This is a computed account of a nanobody against a polyhydroxyalkanoic acid system family protein from Candidatus Accumulibacter. No structure or outcome here is measured: a structure prediction model builds each complex, and its scoring of the interface supplies every statement about binding.

Target sequence, possibly one domain of the protein: MSEIIIRRRHDKSLAEARTAAEHMAGELQEEFGLDYAWDGNRMRFKRPGVTGELTLDEKEVSLSIRLGLLLFAVKPAIERAAHRYFDENFPV

Starting nanobody: EVQLQASGGGLVQAGGSLRLSCAASRSIFLFFAMGWYRQAPGKQRELVASIRTGGSTNYPDSVKGRFAISRDNAENTVYLQMNSLKPEDTAVYYCNTRLVRYVQFWGQGTQVTVSS

The two are predicted to dock like this:
């Protein structure tokens, strides 16, 4: 099992942070086929080979991604992409 | 490391056919969308065919009905069958693989030249 964990501070309201998370997830659903659902301030997401969750609180956004074995070789690229998506949607 | 091996280009007369091949690693083949792009001199690179992991395909109008993309699961290879070739199809053809906007990889190009 391989896991990516990213934590980032944000200066948004919880409502604004949720909107930003929805924008990010919507693009990934359309491009990448990633399904997601909210449970409170936690978004769980999945597609073949990838699962995880994004958690919002008033000061921080946290992301956990679990990768299947066949995606290990591209883990660094996925991690860099996750940071790029965060830069776009949760700019500091 | 991701490596894509594109092959099958060459010189062909108008009206002819050519088949391009792009071999990928097993992990790429299983989880990434794959596609073919082309770039003629002085033009932007353009999509000519894509195939998602579920098998659905997409083509621009300029090649629809003439080009066909397919998968060979046993060889981890994607093919582009190009029929009814025209001189305006002359370009360097590139194999591409994509997971998300920021995770994509390109093969080396293969030249296709269609003589009138």
């Amino acid at each position: 099992m391989s896991e990516i964990i990213i934590r980032r501070r944000h200066d948004k309201s919880l409502a604004e942070a949720r909107t930003a998370a929805e924008h990010m997830a919507g693009e990934l659903q359309e491009e990448f086929g990633l399904d997601y659902a909210w449970d409170g301030n936690r978004m769980r997401f999945k597609r073949p080979g990838v699962t995880g969750e994004l958690t919002l609180d008033e000061k921080e956004v946290s992301l956990s991604i679990r990768l299947g074995l066949l995606l290990f070789a591209v883990k660094p690229a996925i991690e860099r992409a996750a940071h790029r998506y965060f830069d776009e949607n949760f700019p500091v | 490391e991701v490596q894509l091996q594109a092959s099958g280009g060459g010189l062909v007369q108008a009206g002819g056919s050519l088949r391009l091949s792009c071999a990928a690693s097993r992990s790429i083949f299983l989880f990434f969308a794959m596609g073919w792009y082309r770039q003629a001199p002085g033009k932007q690179r353009e999509l000519v065919a894509s195939i998602r992991t579920g098998g659905s395909t997409n083509y621009p109008d300029s090649v629809k009905g003439r080009f066909a993309i397919s998968r060979d699961n046993a060889e981890n290879t994607v093919y582009l069958q190009m029929n009814s070739l025209k001189p305006e199809d002359t370009a360097v053809y590139y194999c591409n693989t994509r997971l998300v906007r920021y995770v994509q990889f390109w093969g080396q190009g293969t030249q296709v030249t269609v003589s009138s």

How does the starting design sit? Numbering runs sequentially along each chain shown. Two binding loops, CDR1 and CDR3, do most of the work in the model. In CDR1, binder F31 lies on the target's P48, G49, L70 and L71, and its backbone hydrogen-bonds to R47; the side chain of S27 hydrogen-bonds to the backbone of L70. In CDR3, L99 and V100 cover greasy target residues including F32 and I78, R98 pairs with the target's E31, and R101 forms salt bridges with E27 and E88. This design is the first template.

Round 1: what happens with Y102L and F105L, both in CDR3? Y102 rests on the target's A81, R84, Y85 and E88 and hydrogen-bonds to E88, while F105 only grazes V74.

Prediction: the pair underperforms in silico, and the template stays. The model finds no reliable placement, so new contacts cannot be read. One likely factor is that leucine has neither tyrosine's ring nor its hydroxyl, though F105L may contribute.

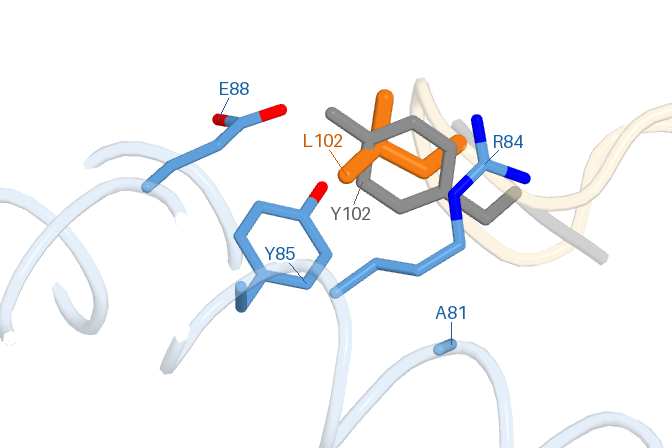
Y102L with the target's A81, R84, Y85 and E88; the old side chain is gray, the new one orange and the target's residues blue. Only one of the repeated predictions is pictured each time, with dashes for its possible hydrogen bonds; a bond that most other predictions lack is treated as absent in the text.

Round 2: what if F31L in CDR1 is joined by Y102F in CDR3? The old residues are the two aromatics described above, one over P48, G49, L70 and L71, the other beside E88.

Prediction: computed binding goes up, and L31 and F102 enter the template. L31 keeps the backbone bond to R47 and still covers P48, L70 and L71. F102 keeps all four neighbors but loses the hydrogen bond to E88, and binder F32 lets go of V74. Perhaps nonpolar side chains suit these largely greasy contacts; the two swaps cannot be separated.

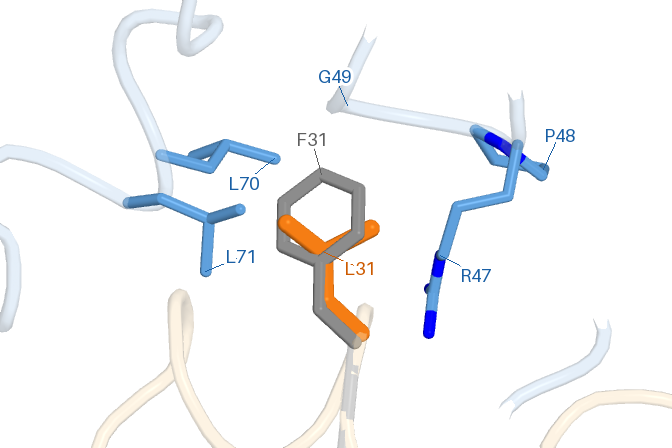
F31L with the target's R47, P48, G49, L70 and L71.

Round 3: can R101K and F102Y share CDR3? R101 holds E27 and E88 by salt bridges, and its backbone bonds to Y85; F102 covers A81, R84, Y85 and E88.

Prediction: the pair is harmless, with no real change, and the template stays. K101 retains both salt bridges, probably because lysine is also positively charged, but loses the backbone bond to Y85. Y102 regains its hydrogen bond to E88, while L31 loses its bond to R47 and its contact with P48.

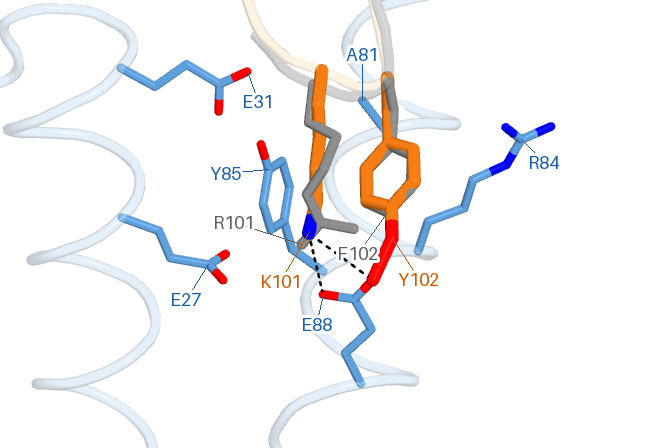
R101K and F102Y with the target's E27, E31, A81, R84, Y85 and E88.

Round 4: what do L31W, R101K and V103T do together? L31 covers P48, L70 and L71, R101 pairs with E27 and E88, and V103 in CDR3 sits against A77.

Prediction: a large loss, and the template stays. No dependable pose emerges. Tryptophan is far bulkier than leucine and may not fit the space at 31, but the three swaps are not tested apart.

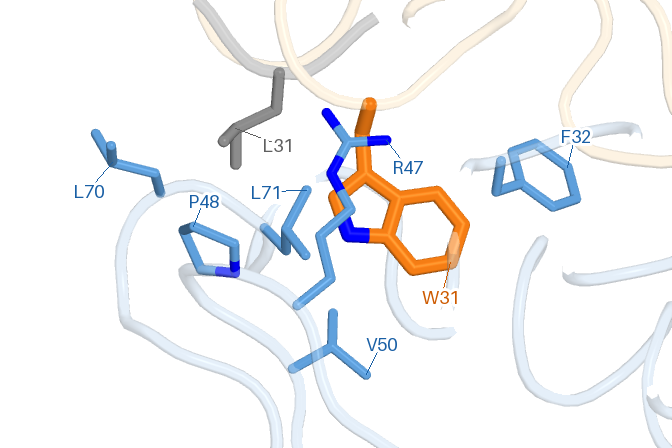
L31W with the target's F32, R47, P48, V50, L70 and L71.

Round 5: how does the template respond to L30I in CDR1 and F102M in CDR3? L30 only brushes the target's L70; F102 has its usual four neighbors.

Prediction: the combination is harmful, and the template stays. Yet M102 meets the same four residues, I30 now rests on L70, and binder R26 gains A73. The one listed loss is L31's backbone bond to R47. Contacts alone hardly explain the result; methionine's lack of an aromatic ring may matter.

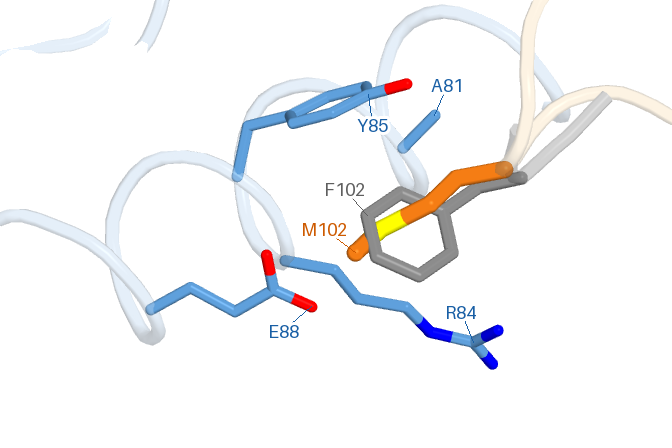
F102M with the target's A81, R84, Y85 and E88.

Round 6: what follows from L31M, R52K and L99V? L31 covers P48, L70 and L71; R52, in CDR2, lightly touches E30; L99 is set against F32 and I78.

Prediction: computed binding goes down, and the template stays. M31 keeps the bond to R47 but loses L70, K52 touches E30 as lightly as before, and V99 has only slight contact with F32 and I78. Valine's shorter side chain probably covers less there, though M31 could share the blame.

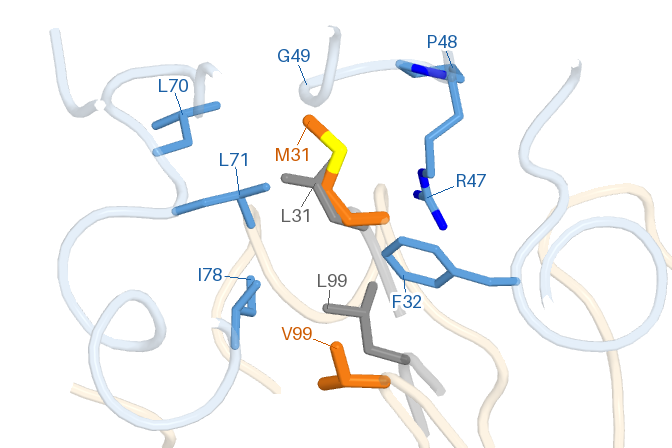
L31M and L99V with the target's F32, R47, P48, G49, L70, L71 and I78.

Round 7: do L30S, F32M and S56G matter? L30 brushes L70, F32 lies against L71, and S56 in CDR2 has no steady contact.

Prediction: the trio is harmless, scoring about level, and the template stays. None of the new residues holds a steady target contact. Elsewhere, binder I28 settles on L70 and L71, and the backbone of L99 bonds to R47; these gains may offset what is lost.

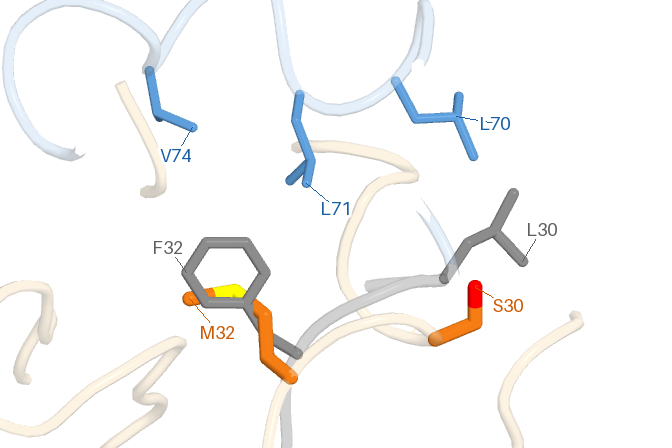
L30S and F32M with the target's L70, L71 and V74.

Round 8: what becomes of the interface with S27T, L31S and V100L? S27 bonds to the backbone of L70, L31 covers P48, L70 and L71, and V100 touches L28, F32 and Y85.

Prediction: a loss in silico, and the template stays. T27 has no steady contact, S31 only skims R47, L70 and L71, and L100 keeps F32 alone. Serine is small and polar, so it likely covers the target's leucines poorly, but all three positions lose contacts.

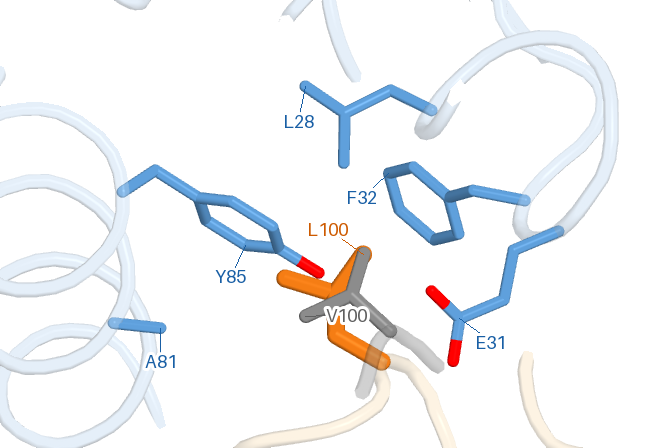
V100L with the target's L28, E31, F32, A81 and Y85.

Round 9: what about S27G, R52Y and F102I? S27 holds the backbone of L70, R52 brushes E30, and F102 spans A81, R84, Y85 and E88.

Prediction: the trio underperforms by a wide margin, and the template stays. The model offers no trustworthy pose. Glycine has no side chain to replace serine's hydrogen bond, which may be part of the loss; the share of each swap is unknown.

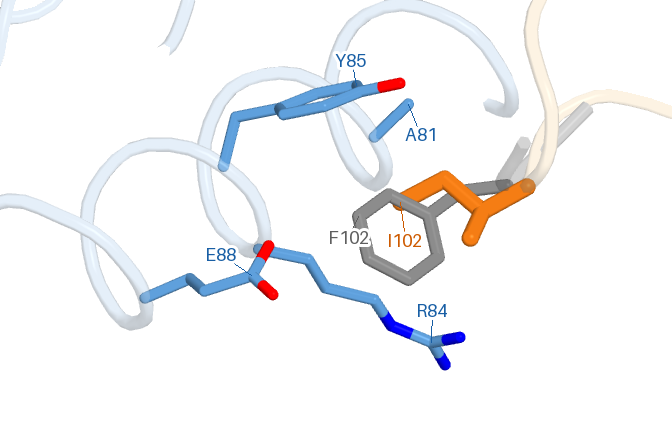
F102I with the target's A81, R84, Y85 and E88.

Round 10: can CDR3 take V100R, F102Y and F105L at once? V100 lies among L28, F32 and Y85, F102 has its four neighbors, and F105 now sits on V74.

Prediction: computed binding drops sharply, and the template stays. Again the placement is unreliable. A long, charged arginine is probably a poor replacement for valine beside L28 and F32, although the other swaps may add to the harm.

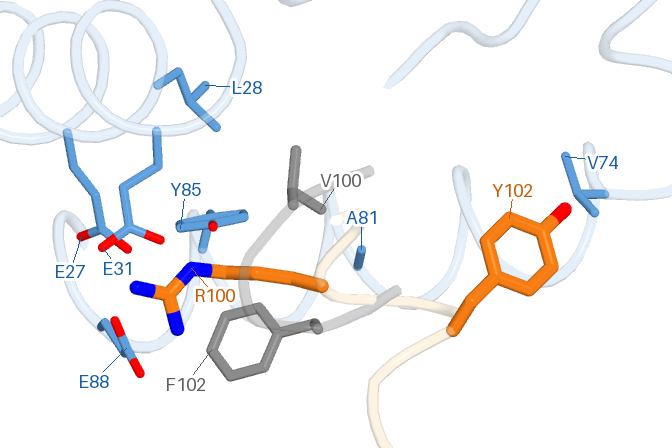
V100R and F102Y, laid onto the earlier design's pose, with the target's L28, E31, V74, Y85 and others nearby.

Round 11: is the template better with R52L and V100M? R52 just touches E30, and V100 reaches L28, F32 and Y85.

Prediction: this pair is harmful, and the template stays. L52 has no steady contact, while M100 keeps F32 and Y85 but loses L28. Methionine is longer than valine and may fit less neatly, with R52L a possible contributor.

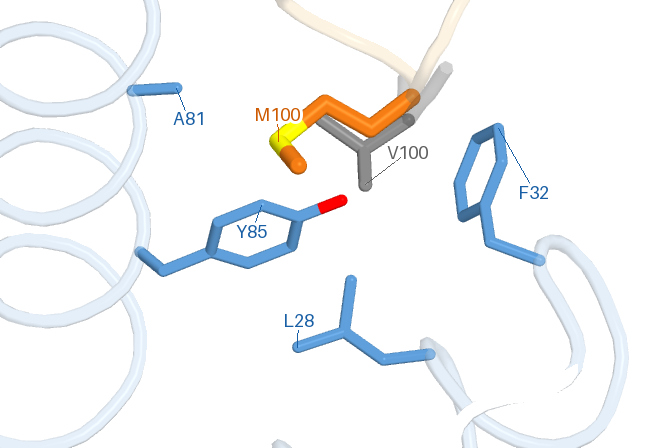
V100M with the target's L28, F32, A81 and Y85.

Round 12: what do S27L, L30Y and F102G bring? S27 bonds to the backbone of L70, L30 brushes the same residue, and F102 covers A81, R84, Y85 and E88.

Prediction: a large loss, and the template stays. No firm pose remains to show new contacts. Glycine leaves no side chain to cover F102's four neighbors, a plausible cause, but not an isolated one.

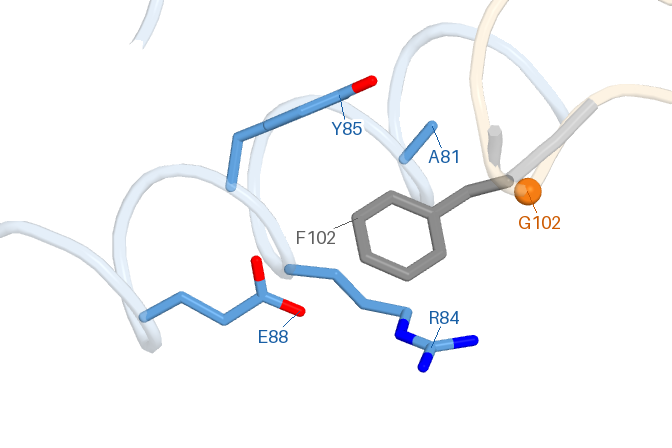
F102G with the target's A81, R84, Y85 and E88.

Round 13: how do F32L, V100T and F102Y fare together? F32 lies on L71, V100 meets L28, F32 and Y85, and F102 holds its four neighbors.

Prediction: the trio underperforms in silico, and the template stays. The pose is not dependable, and the contacts do not show which swap is responsible.

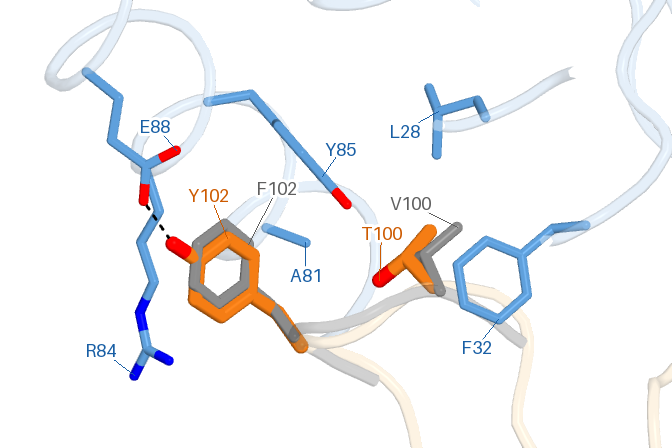
V100T and F102Y with the target's L28, F32, A81, R84, Y85 and E88.

Round 14: what if V100T comes instead with A33N and M34T, both in CDR1? A33 and M34 have no steady target contact; V100 still touches L28, F32 and Y85.

Prediction: a gain, and N33, T34 and T100 join the template. The side chain of N33 hydrogen-bonds to the backbone of the target's E31, something alanine cannot do, which may explain part of the benefit. T100 keeps L28 and Y85 but drops F32, R26 gains A73, and T34 still touches nothing steadily.

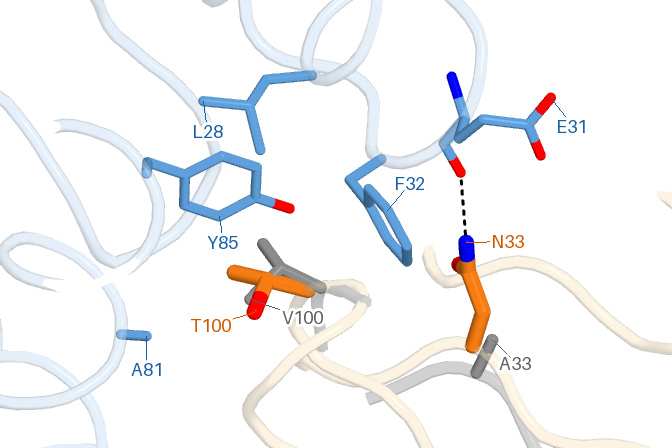
A33N and V100T with the target's L28, E31, F32, A81 and Y85.

Round 15: what do T53V and G54D do in CDR2? T53 barely reaches R47, and G54 has no steady contact.

Prediction: the pair is helpful, and V53 and D54 are carried forward. V53 now rests on P48, and L31 adds G49. Nonpolar valine likely suits proline better than threonine does; D54 makes no steady contact, so its part is unclear.

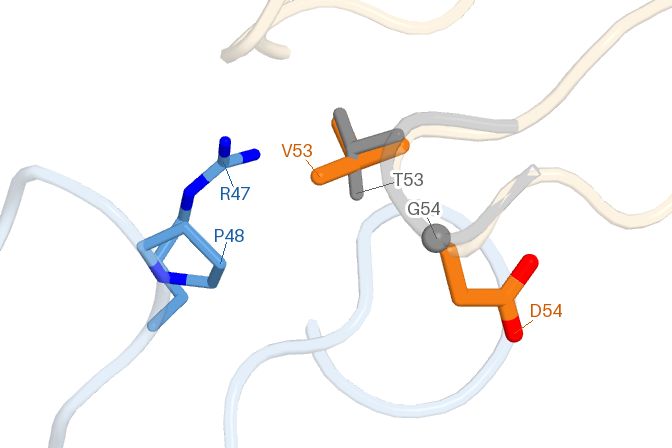
T53V and G54D with the target's R47 and P48.

Round 16: can the template absorb S27W, R98M and F102N? S27 now only skims L70, R98 lies on F32, and F102 keeps A81, R84, Y85 and E88.

Prediction: computed binding falls steeply, and the template stays. The model reaches no reliable pose. Asparagine is smaller than phenylalanine and has no ring, so it probably covers that patch poorly, but the other swaps remain suspects.

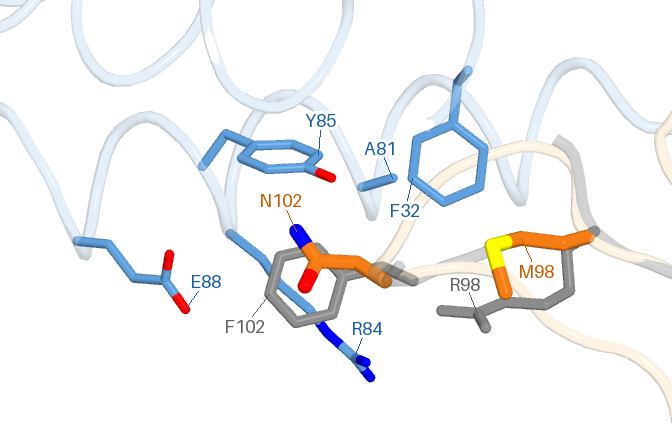
R98M and F102N, laid onto the earlier design's pose, with the target's F32, A81, R84, Y85 and E88.

Which design ends up best? The template from round 15, which carries F31L, A33N, M34T, T53V, G54D, V100T and Y102F, far outperforms the starting design in silico.

Final nanobody: EVQLQASGGGLVQAGGSLRLSCAASRSIFLLFNTGWYRQAPGKQRELVASIRVDGSTNYPDSVKGRFAISRDNAENTVYLQMNSLKPEDTAVYYCNTRLTRFVQFWGQGTQVTVSS

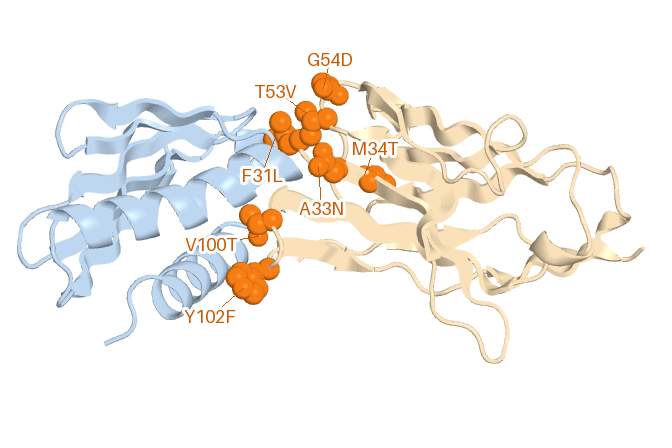
The whole final complex, with the target pale blue, the binder pale orange and the side chains that differ from the start shown as orange spheres.

What does this target want from a binder? The predictions favor an aromatic side chain at 102, over A81, R84, Y85 and E88. Phenylalanine is in the best design and tyrosine is tolerated in one pairing, while every combination with leucine, methionine, isoleucine, glycine or asparagine there loses. At 101 they favor a positive charge facing E27 and E88: arginine is kept, and lysine holds both salt bridges in a harmless pairing.

At 31, leucine suits the patch formed by P48, G49, L70 and L71; combinations with tryptophan, methionine or serine all do worse. Position 99 seems to want leucine's reach toward L71 and I78, though valine is tried only alongside other swaps. Position 100 favors a compact side chain, valine or threonine. Leucine, methionine and especially arginine appear only in losing sets, and threonine itself both wins and loses, depending on its partners.

Asparagine at 33, bonding to the backbone of E31, and valine at 53, against P48, are both worth keeping, though each arrives with companions. What to avoid, with the same caution, is replacing S27, since threonine, glycine, leucine and tryptophan all sit in losing sets, and giving up the ring at 102 or the fit at 31.